# Design review: a minibinder against a GRAM domain-containing protein

The starting design was a helical minibinder of 64 residues that rested mainly its third and fourth helices against a GRAM domain-containing protein from Clupeocephala.

Target sequence, possibly a single domain: MCKYITLLPCDWLRNSKQPPVPTYKQRLEDFKKLFKELPETERLLVDYPCALQRDILLQGRIYLSVNWVCFYSNVFRGTKITLTLKNITNMTREKTARFIPNAIQICTSTDKFFFTSFSAREKSYREFSRMWENTLLGKVRPCFTHLLLPATAHCPNRYSTRVYVQH

Starting binder: ENKLKYYFETAGRRFDTALETVKFIVRELKKDGTLTEEDLDRLLYFAQMFDDFDAMIYAAENFQ

Computed backbone of the complex, before any changes:
Amino acid sequence: MCKYITLLPCDWLRNSKQPPVPTYKQRLEDFKKLFKELPETERLLVDYPCALQRDILLQGRIYLSVNWVCFYSNVFRGTKITLTLKNITNMTREKTARFIPNAIQICTSTDKFFFTSFSAREKSYREFSRMWENTLLGKVRPCFTHLLLPATAHCPNRYSTRVYVQH
Amino acid sequence: ENKLKYYFETAGRRFDTALETVKFIVRELKKDGTLTEEDLDRLLYFAQMFDDFDAMIYAAENFQ
């Protein structure tokens, strides 16, 4: 880590107007084109290929920004999902094919989204859950119910009713 | 522009991690004013080069 920091400031700072690998700017522009409804100030953090489980697996890409989780698939006529982190009620590690740990379930008060086929699911989960927890703590409220939701919490269904939305 | 270059050079001599570097730079830029969009994009590019998600979060959360 230290050697890269020492070497990189001189090189990439000299080329800051022409970065040697413009991957972030390209990914951010692609994100903004896909999700035009988001605020112009929204910044993409990470994005991963994955699939959304519905009647079939919808291959696509999930995006994490400061305040949003977004998904796009061009299968069929296209599927877009935009979720604000503040509306997520639960996020859990999941397995597919009974035992393959490659999935993350994300819940809102009205919907469940089962994302599969992450190549590095644990890394993705830690990033997504970190931003979700930060969002919940960023609501500077006395007497928060965040104490109900430890870092390893399962999807808490407060009404004991679980309804899968399939489409 | 010149302030950001100076801060990266200074931080590169002091800190061993991308997170520490980004924290220093954000604090110094905030003393002079708010972070610009260009400042944020450069900090995010830097944090991504080191795959340092904590640094990415810190930079993004301090953007005005």
């Amino acid at each position: 880590m230290c050697k890269y920091i020492t070497l990189l400031p001189c090189d990439w700072l000299r080329n800051s107007k022409q970065p040697p690998v413009p991957t972030y700017k390209q990914r951010l522009e692609d994100f903004k084109k896909l999700f035009k409804e988001l605020p112009e100030t929204e910044r993409l953090l990470v994005d991963y290929p994955c699939a959304l489980q519905r009647d079939i697996l919808l291959q696509g890409r999930i995006y994490l920004s400061v305040n949003w989780v977004c998904f796009y698939s061009n299968v069929f006529r296209g599927t877009k999902i935009t979720l604000t982190l503040k509306n997520i009620t639960n996020m859990t590690r999941e397995k597919t094919a009974r035992f393959i740990p490659n999935a993350i379930q994300i819940c809102t008060s009205t919907d469940k989204f089962f994302f599969t086929s992450f190549s590095a699911r644990e890394k993705s989960y830690r990033e997504f859950s970190r931003m979700w927890e930060n969002t919940l703590l960023g609501k500077v409220r006395p007497c928060f119910t965040h104490l109900l939701l430890p870092a390893t919490a399962h999807c808490p269904n407060r009404y004991s009713t679980r309804v899968y939305v399939q489409h | 522009e010149n302030k950001l270059k100076y801060y990266f050079e200074t931080a590169g001599r002091r800190f061993d991690t991308a997170l520490e570097t980004v924290k220093f730079i954000v604090r110094e830029l905030k003393k002079d004013g708010t972070l610009t969009e260009e400042d944020l994009d450069r900090l995010l590019y830097f944090a991504q080069m080191f795959d340092d998600f904590d640094a990415m979060i810190y930079a993004a959360e301090n953007f005005q």

All structures and binding outcomes here were predicted from modeled complexes, and none was measured.

On binder helix 3, Glu37 and Asp41 formed salt bridges with target Arg43, Leu44 lay against target Tyr24, and Tyr45 met target Trp12, Pro19 and Val21. Asp51, in the following loop, paired with target Lys123. On helix 4, Phe53 sat among target Leu45, Val46, Leu64, Glu127, Arg130 and Met131. Each step made replacements in the working design, the best binder up to that point.

## Helix 3 and its surroundings

Step 1 set D41E+L44W against the starting design, and predicted binding was far better. The pose shifted, and position 41 traded its salt bridge for packing against target Pro19, Thr23 and Tyr24 and hydrogen bonds to the backbone of Tyr24 and Lys25. Trp44 offered target Tyr24 a broader surface than leucine had. A carboxylate suits exposed backbone amides and an indole suits an aromatic neighbor, so either replacement could have helped. Both entered the working design.

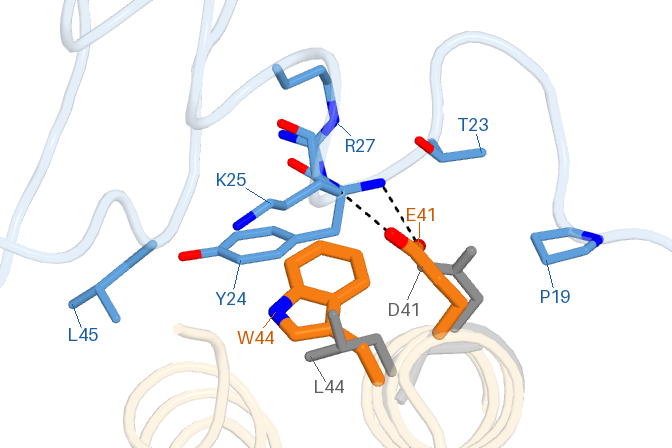
D41E+L44W near target Thr23, Tyr24 and Lys25, with the old binder laid onto the new pose, old side chains gray, new ones orange and target residues blue. Throughout, dashed lines are the polar contacts of just the one model drawn; the text follows the consensus of the predictions, so the two can differ.

With E41Q+D54Q, in step 2, the binder was predicted to bind far less tightly. It could not be placed reliably. Asp54 had no steady contact in the working design, so weaker backbone hydrogen bonding by a neutral Gln41 was a plausible, unproven cause.

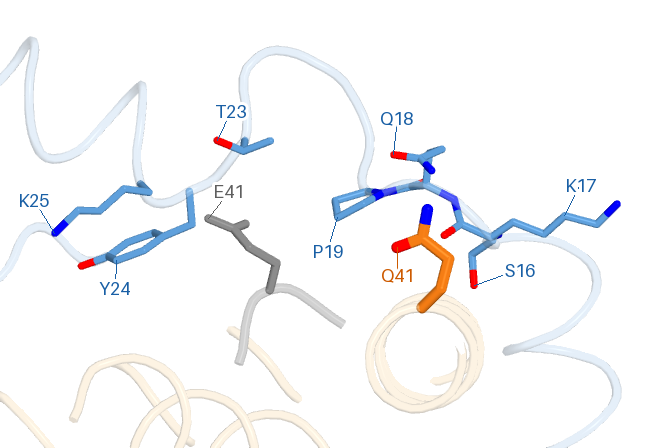
E41Q, laid onto the earlier pose, near target Pro19, Thr23, Tyr24 and Lys25.

Once D51W+A60W was in the sequence, in step 3, computed affinity was far lower. Asp51 had paired with target Lys123, and Ala60 had touched target Tyr24. Tryptophan removed the charge at one site and may have crowded the other, but no dependable pose emerged to show this.

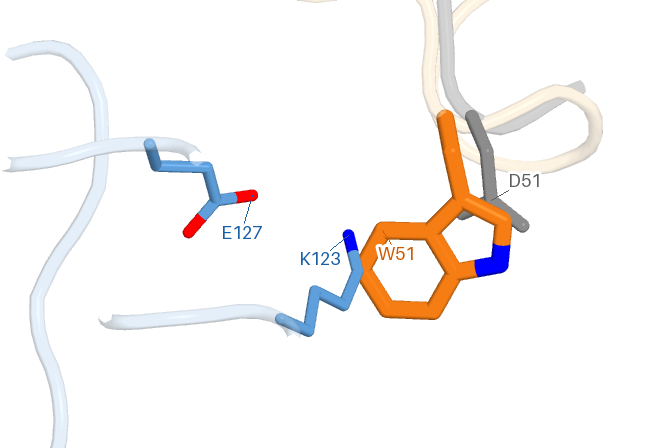
D51W, laid onto the earlier pose, beside target Lys123 and Glu127.

With T21V+R42E in place, the binder of step 4 was predicted to fall far short of the working design. Thr21, on helix 2, had no regular target partner, whereas Arg42 had lain against target Trp12 and hydrogen-bonded to the backbone of Lys17. Glutamate cannot donate that bond, a possible explanation, although the variant's placement was uncertain.

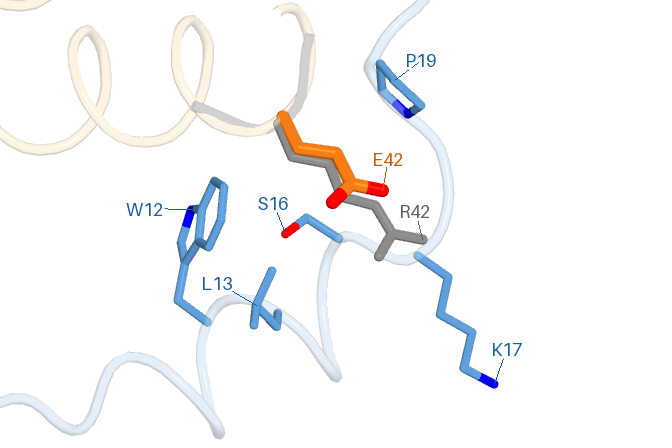
R42E, laid onto the earlier pose, near target Trp12, Lys17 and Pro19.

When A18F+M49N was present, in step 5, the binder's modeled hold loosened greatly. Met49 had rested on target Trp12, which a short, polar asparagine might cover poorly. Ala18 had no lasting target contact, but a bulky ring there could have disturbed helix 2. No trustworthy pose was available to test either idea.

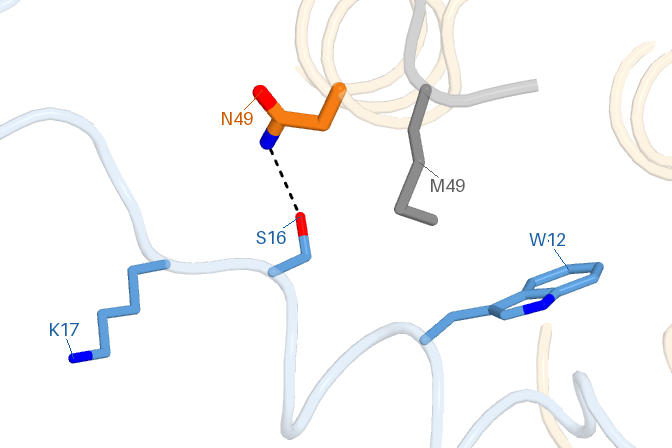
M49N beside target Trp12, Ser16 and Lys17.

Step 6 compared A11G+E41D with the working design, and the prediction was far worse. Asp41 kept the hydrogen bonds to the backbone of target Tyr24 and Lys25 but lost Pro19. The pose also shifted: binder Phe8 left target Pro9, Trp12 and Leu13, while helix 1 made backbone hydrogen bonds to target Tyr164 and Gln166. Glycine may have destabilized that helix, so the shorter acid could not be blamed alone.

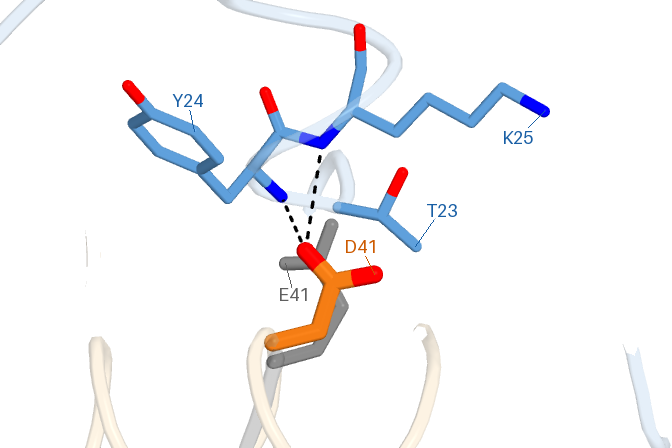
E41D near target Thr23, Tyr24 and Lys25, with the old binder laid onto the new pose.

## The target's Trp12 patch and the binder's ends

With M49Q+Q64N, in step 7, the binder was predicted to bind more tightly. Gln49 preserved the packing against target Trp12, probably because glutamine has much of methionine's reach. At the binder's tail, Gln64 had only grazed the target, whereas Asn64 hydrogen-bonded through its backbone to target Lys25. In the shifted pose, Trp44 also reached target Arg27. Both replacements were carried forward, their separate contributions unknown.

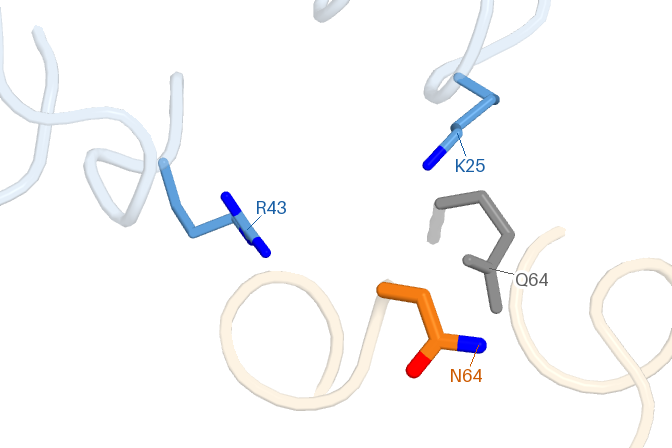
Q64N near target Lys25 and Arg43.

Once F8Q+Q48R was introduced, in step 8, expected affinity was about unchanged. Gln8 gave up the packing of Phe8 against target Pro9, Trp12 and Leu13. Arg48, replacing a glutamine with no steady partner, hydrogen-bonded to target Tyr48 and formed a salt bridge with Glu127, though close to the target's positive Lys123. Gains and losses may have cancelled, and the working design stayed as it was.

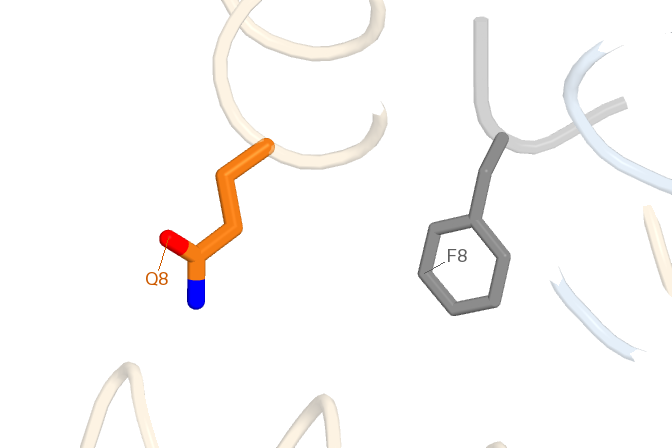
F8Q, with the old binder laid onto the new pose and no target residue close enough to draw.

With G12I+Q48R in place, in step 9, the binder was predicted to underperform the working design. Arg48 made the same contacts as in step 8. Gly12 had skimmed target Leu8 and Pro9, while Ile12 met target Ile5, and binder Lys5 and Trp44 lost contacts as the pose moved. Those losses had also occurred in step 8, so the contacts did not explain the different outcome.

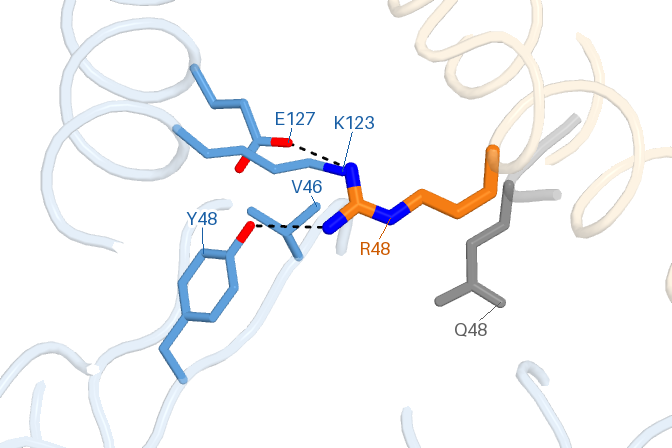
Q48R among target Val46, Tyr48, Lys123 and Glu127.

## Helix 4, the tail and the surface around target Tyr24

When I57V+E61Q was present, in step 10, the predicted hold loosened sharply. Ile57 had spanned target Leu45 and Met131, but the smaller valine reached only Leu45. Position 61 remained at the fringe of target Arg43 and Val66. Reduced hydrophobic cover may have contributed, along with lost contacts from Glu41 to target Thr23 and from Phe63 to target Lys25.

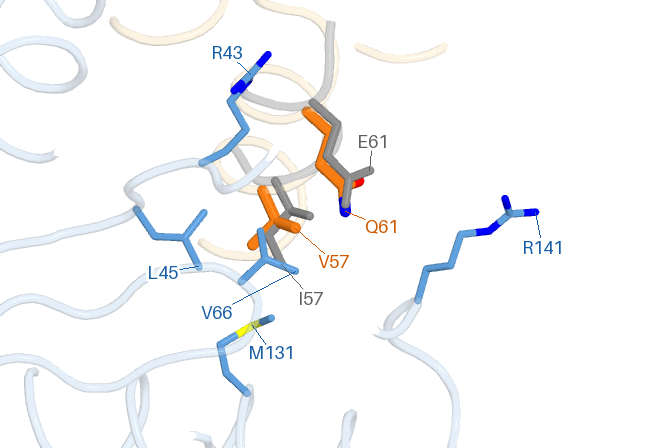
I57V+E61Q near target Arg43, Leu45, Val66 and Met131.

Step 11 set E41A+F63L against the working design, with a far worse predicted result. Ala41 touched target Val21 and Tyr24 but could not make glutamate's hydrogen bonds. Phe63 had covered target Tyr24 and Lys25 and bonded through its backbone to Arg43, whereas Leu63 merely leaned on that arginine. Both replacements probably weakened the same patch.

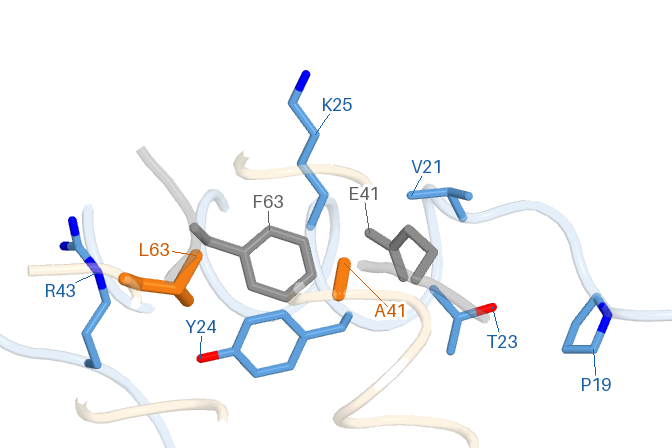
E41A+F63L near target Val21, Thr23, Tyr24, Lys25 and Arg43.

With G12N+E61D, in step 12, modeled binding was far weaker. Both positions had been marginal and now gained contacts: Asn12 packed against target Tyr4 and Pro9, and Asp61 paired with target Arg43. However, the binder shifted, breaking the hydrogen bond from Glu41 to target Thr23 and the salt bridge from Asp54 to target Arg130. The new contacts apparently did not repay the disruption.

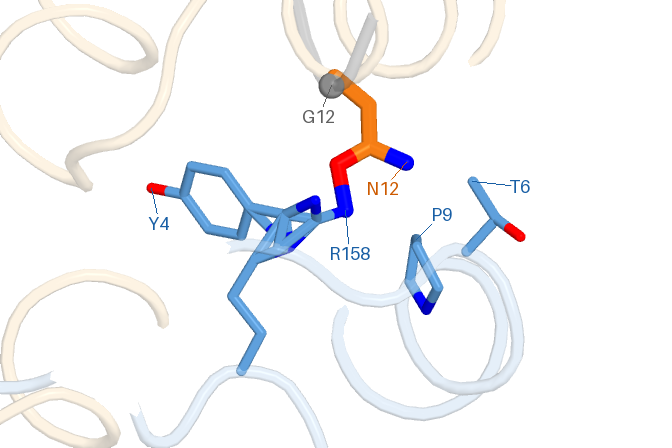
G12N near target Tyr4, Thr6 and Pro9, with the old binder laid onto the new pose.

Once F53Y+A60I was in the sequence, in step 13, predicted affinity was much lower. Phe53 had nestled among target Leu45, Glu127, Arg130 and Met131, where an added hydroxyl might fit badly. Isoleucine might also have been too large for alanine's place against target Tyr24. The variant's pose was too uncertain to confirm either reading.

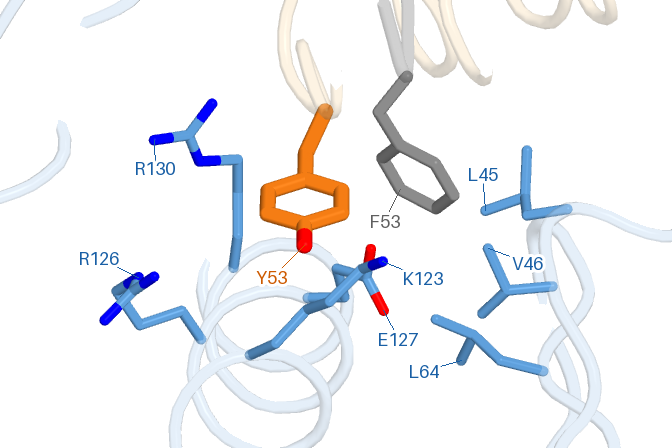
F53Y among target Leu45, Val46, Leu64, Glu127 and Arg130.

With R27K+W44L in place, in step 14, the binder was predicted to trail the working design by a wide margin. Binder position 27 had no steady target contact either way. Leu44 kept target Tyr24 but lost the target's Arg27. Glu41 lost contacts with target Thr23 and the Tyr24 backbone, while binder Glu37 and Leu40 returned to target Arg43, as at the start. This suggested that tryptophan helped to seat helix 3.

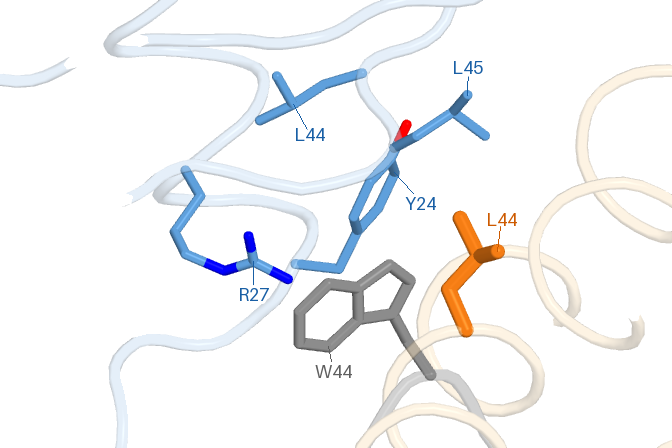
W44L beside target Tyr24, Arg27, Leu44 and Leu45.

When F63I+N64Y was present, in step 15, the computed hold slackened greatly. Ile63 still touched target Tyr24 but lost Lys25 and the hydrogen bond to Arg43. Tyr64 found no lasting partner in place of target Lys25. Since the lost hydrogen bonds had come from the binder's backbone, the new side chains probably changed how the tail lay.

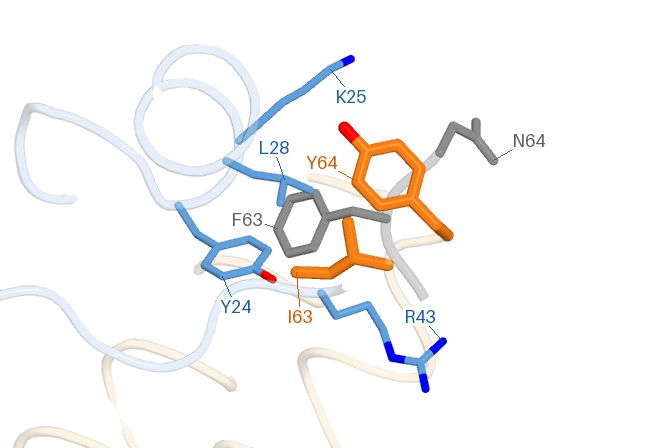
F63I+N64Y near target Tyr24, Lys25, Leu28 and Arg43.

Step 16 compared F53H+I57L with the working design, and predicted binding was worse. His53 kept target Glu127 and Arg130 but lost Leu45 and Met131, while Leu57 retained only target Leu45. A more polar ring and a differently branched neighbor seemed to cover this hydrophobic patch less well.

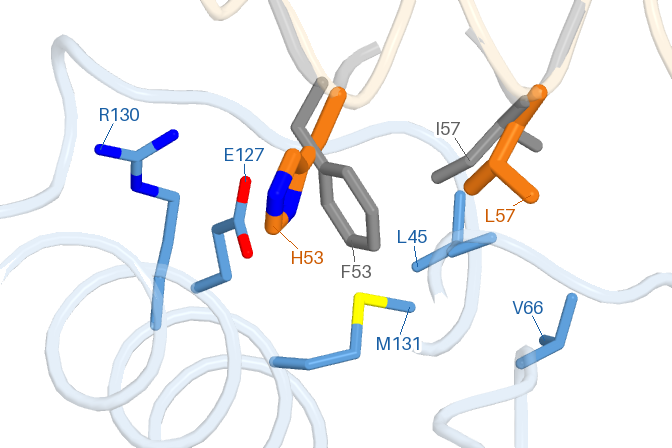
F53H+I57L near target Leu45, Glu127, Arg130 and Met131, with the old binder laid onto the new pose.

With E41F+A60T, in step 17, the binder was expected to bind far less tightly. No convincing pose was found. Phenylalanine could not replace glutamate's hydrogen bonds to target Thr23, Tyr24 and Lys25, and threonine may have crowded target Tyr24.

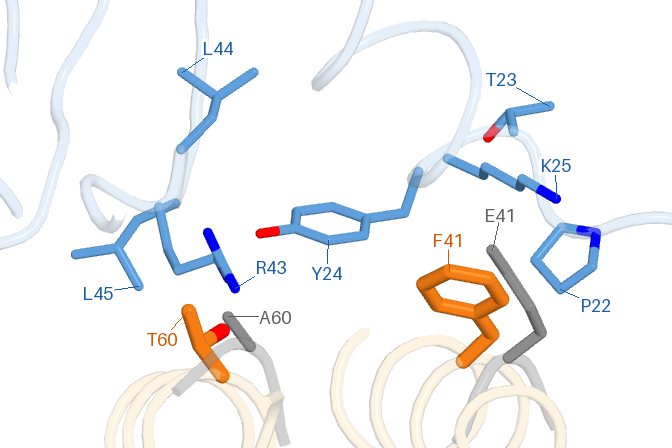
E41F+A60T near target Thr23, Tyr24, Lys25 and Arg43.

## The interface as a whole

The best design came from step 7 and carried D41E+L44W+M49Q+Q64N. It was predicted to bind far better than the start, with a confidently modeled interface.

Final binder: ENKLKYYFETAGRRFDTALETVKFIVRELKKDGTLTEEDLERLWYFAQQFDDFDAMIYAAENFN

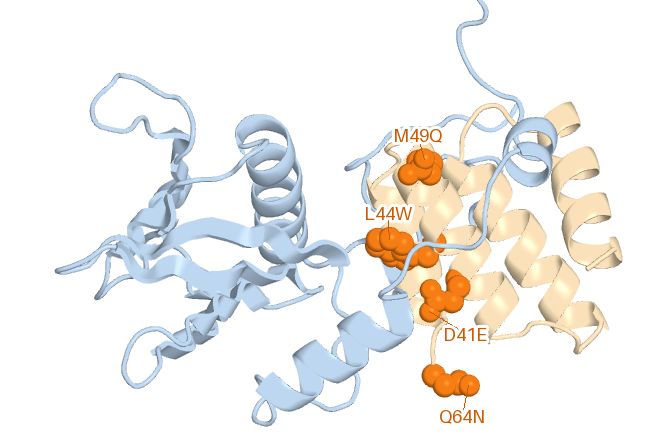
The final complex, with the target pale blue, the binder pale orange and side chains that differ from the start as orange spheres.

The predictions favored a binder gathered around target Thr23, Tyr24 and Lys25. Glu41 supplied a carboxylate for hydrogen bonding, Trp44 and Phe63 supplied aromatic surfaces, Ala60 stayed small, and the tail ending in Asn64 added backbone hydrogen bonds. Target Leu45 and Met131 were best served by hydrophobic Phe53 and Ile57, with the binder's acids Asp51 and Asp54 facing target Lys123 and Arg130. Target Trp12 was covered by binder Phe8, Tyr45, Phe46, Phe50 and the long side chain of Gln49, although Phe8 could be given up when Arg48 came with the change.

The predictions disfavored variants that replaced Glu41, enlarged Gly12 or Ala60, removed the rings at 44 or 63, altered Phe53 or Ile57, reversed the charge of Arg42 or put bulk in place of Asp51. Because every step paired two replacements, these preferences remained inferences about individual positions. New contacts at the edge brought no predicted gain when established ones were lost.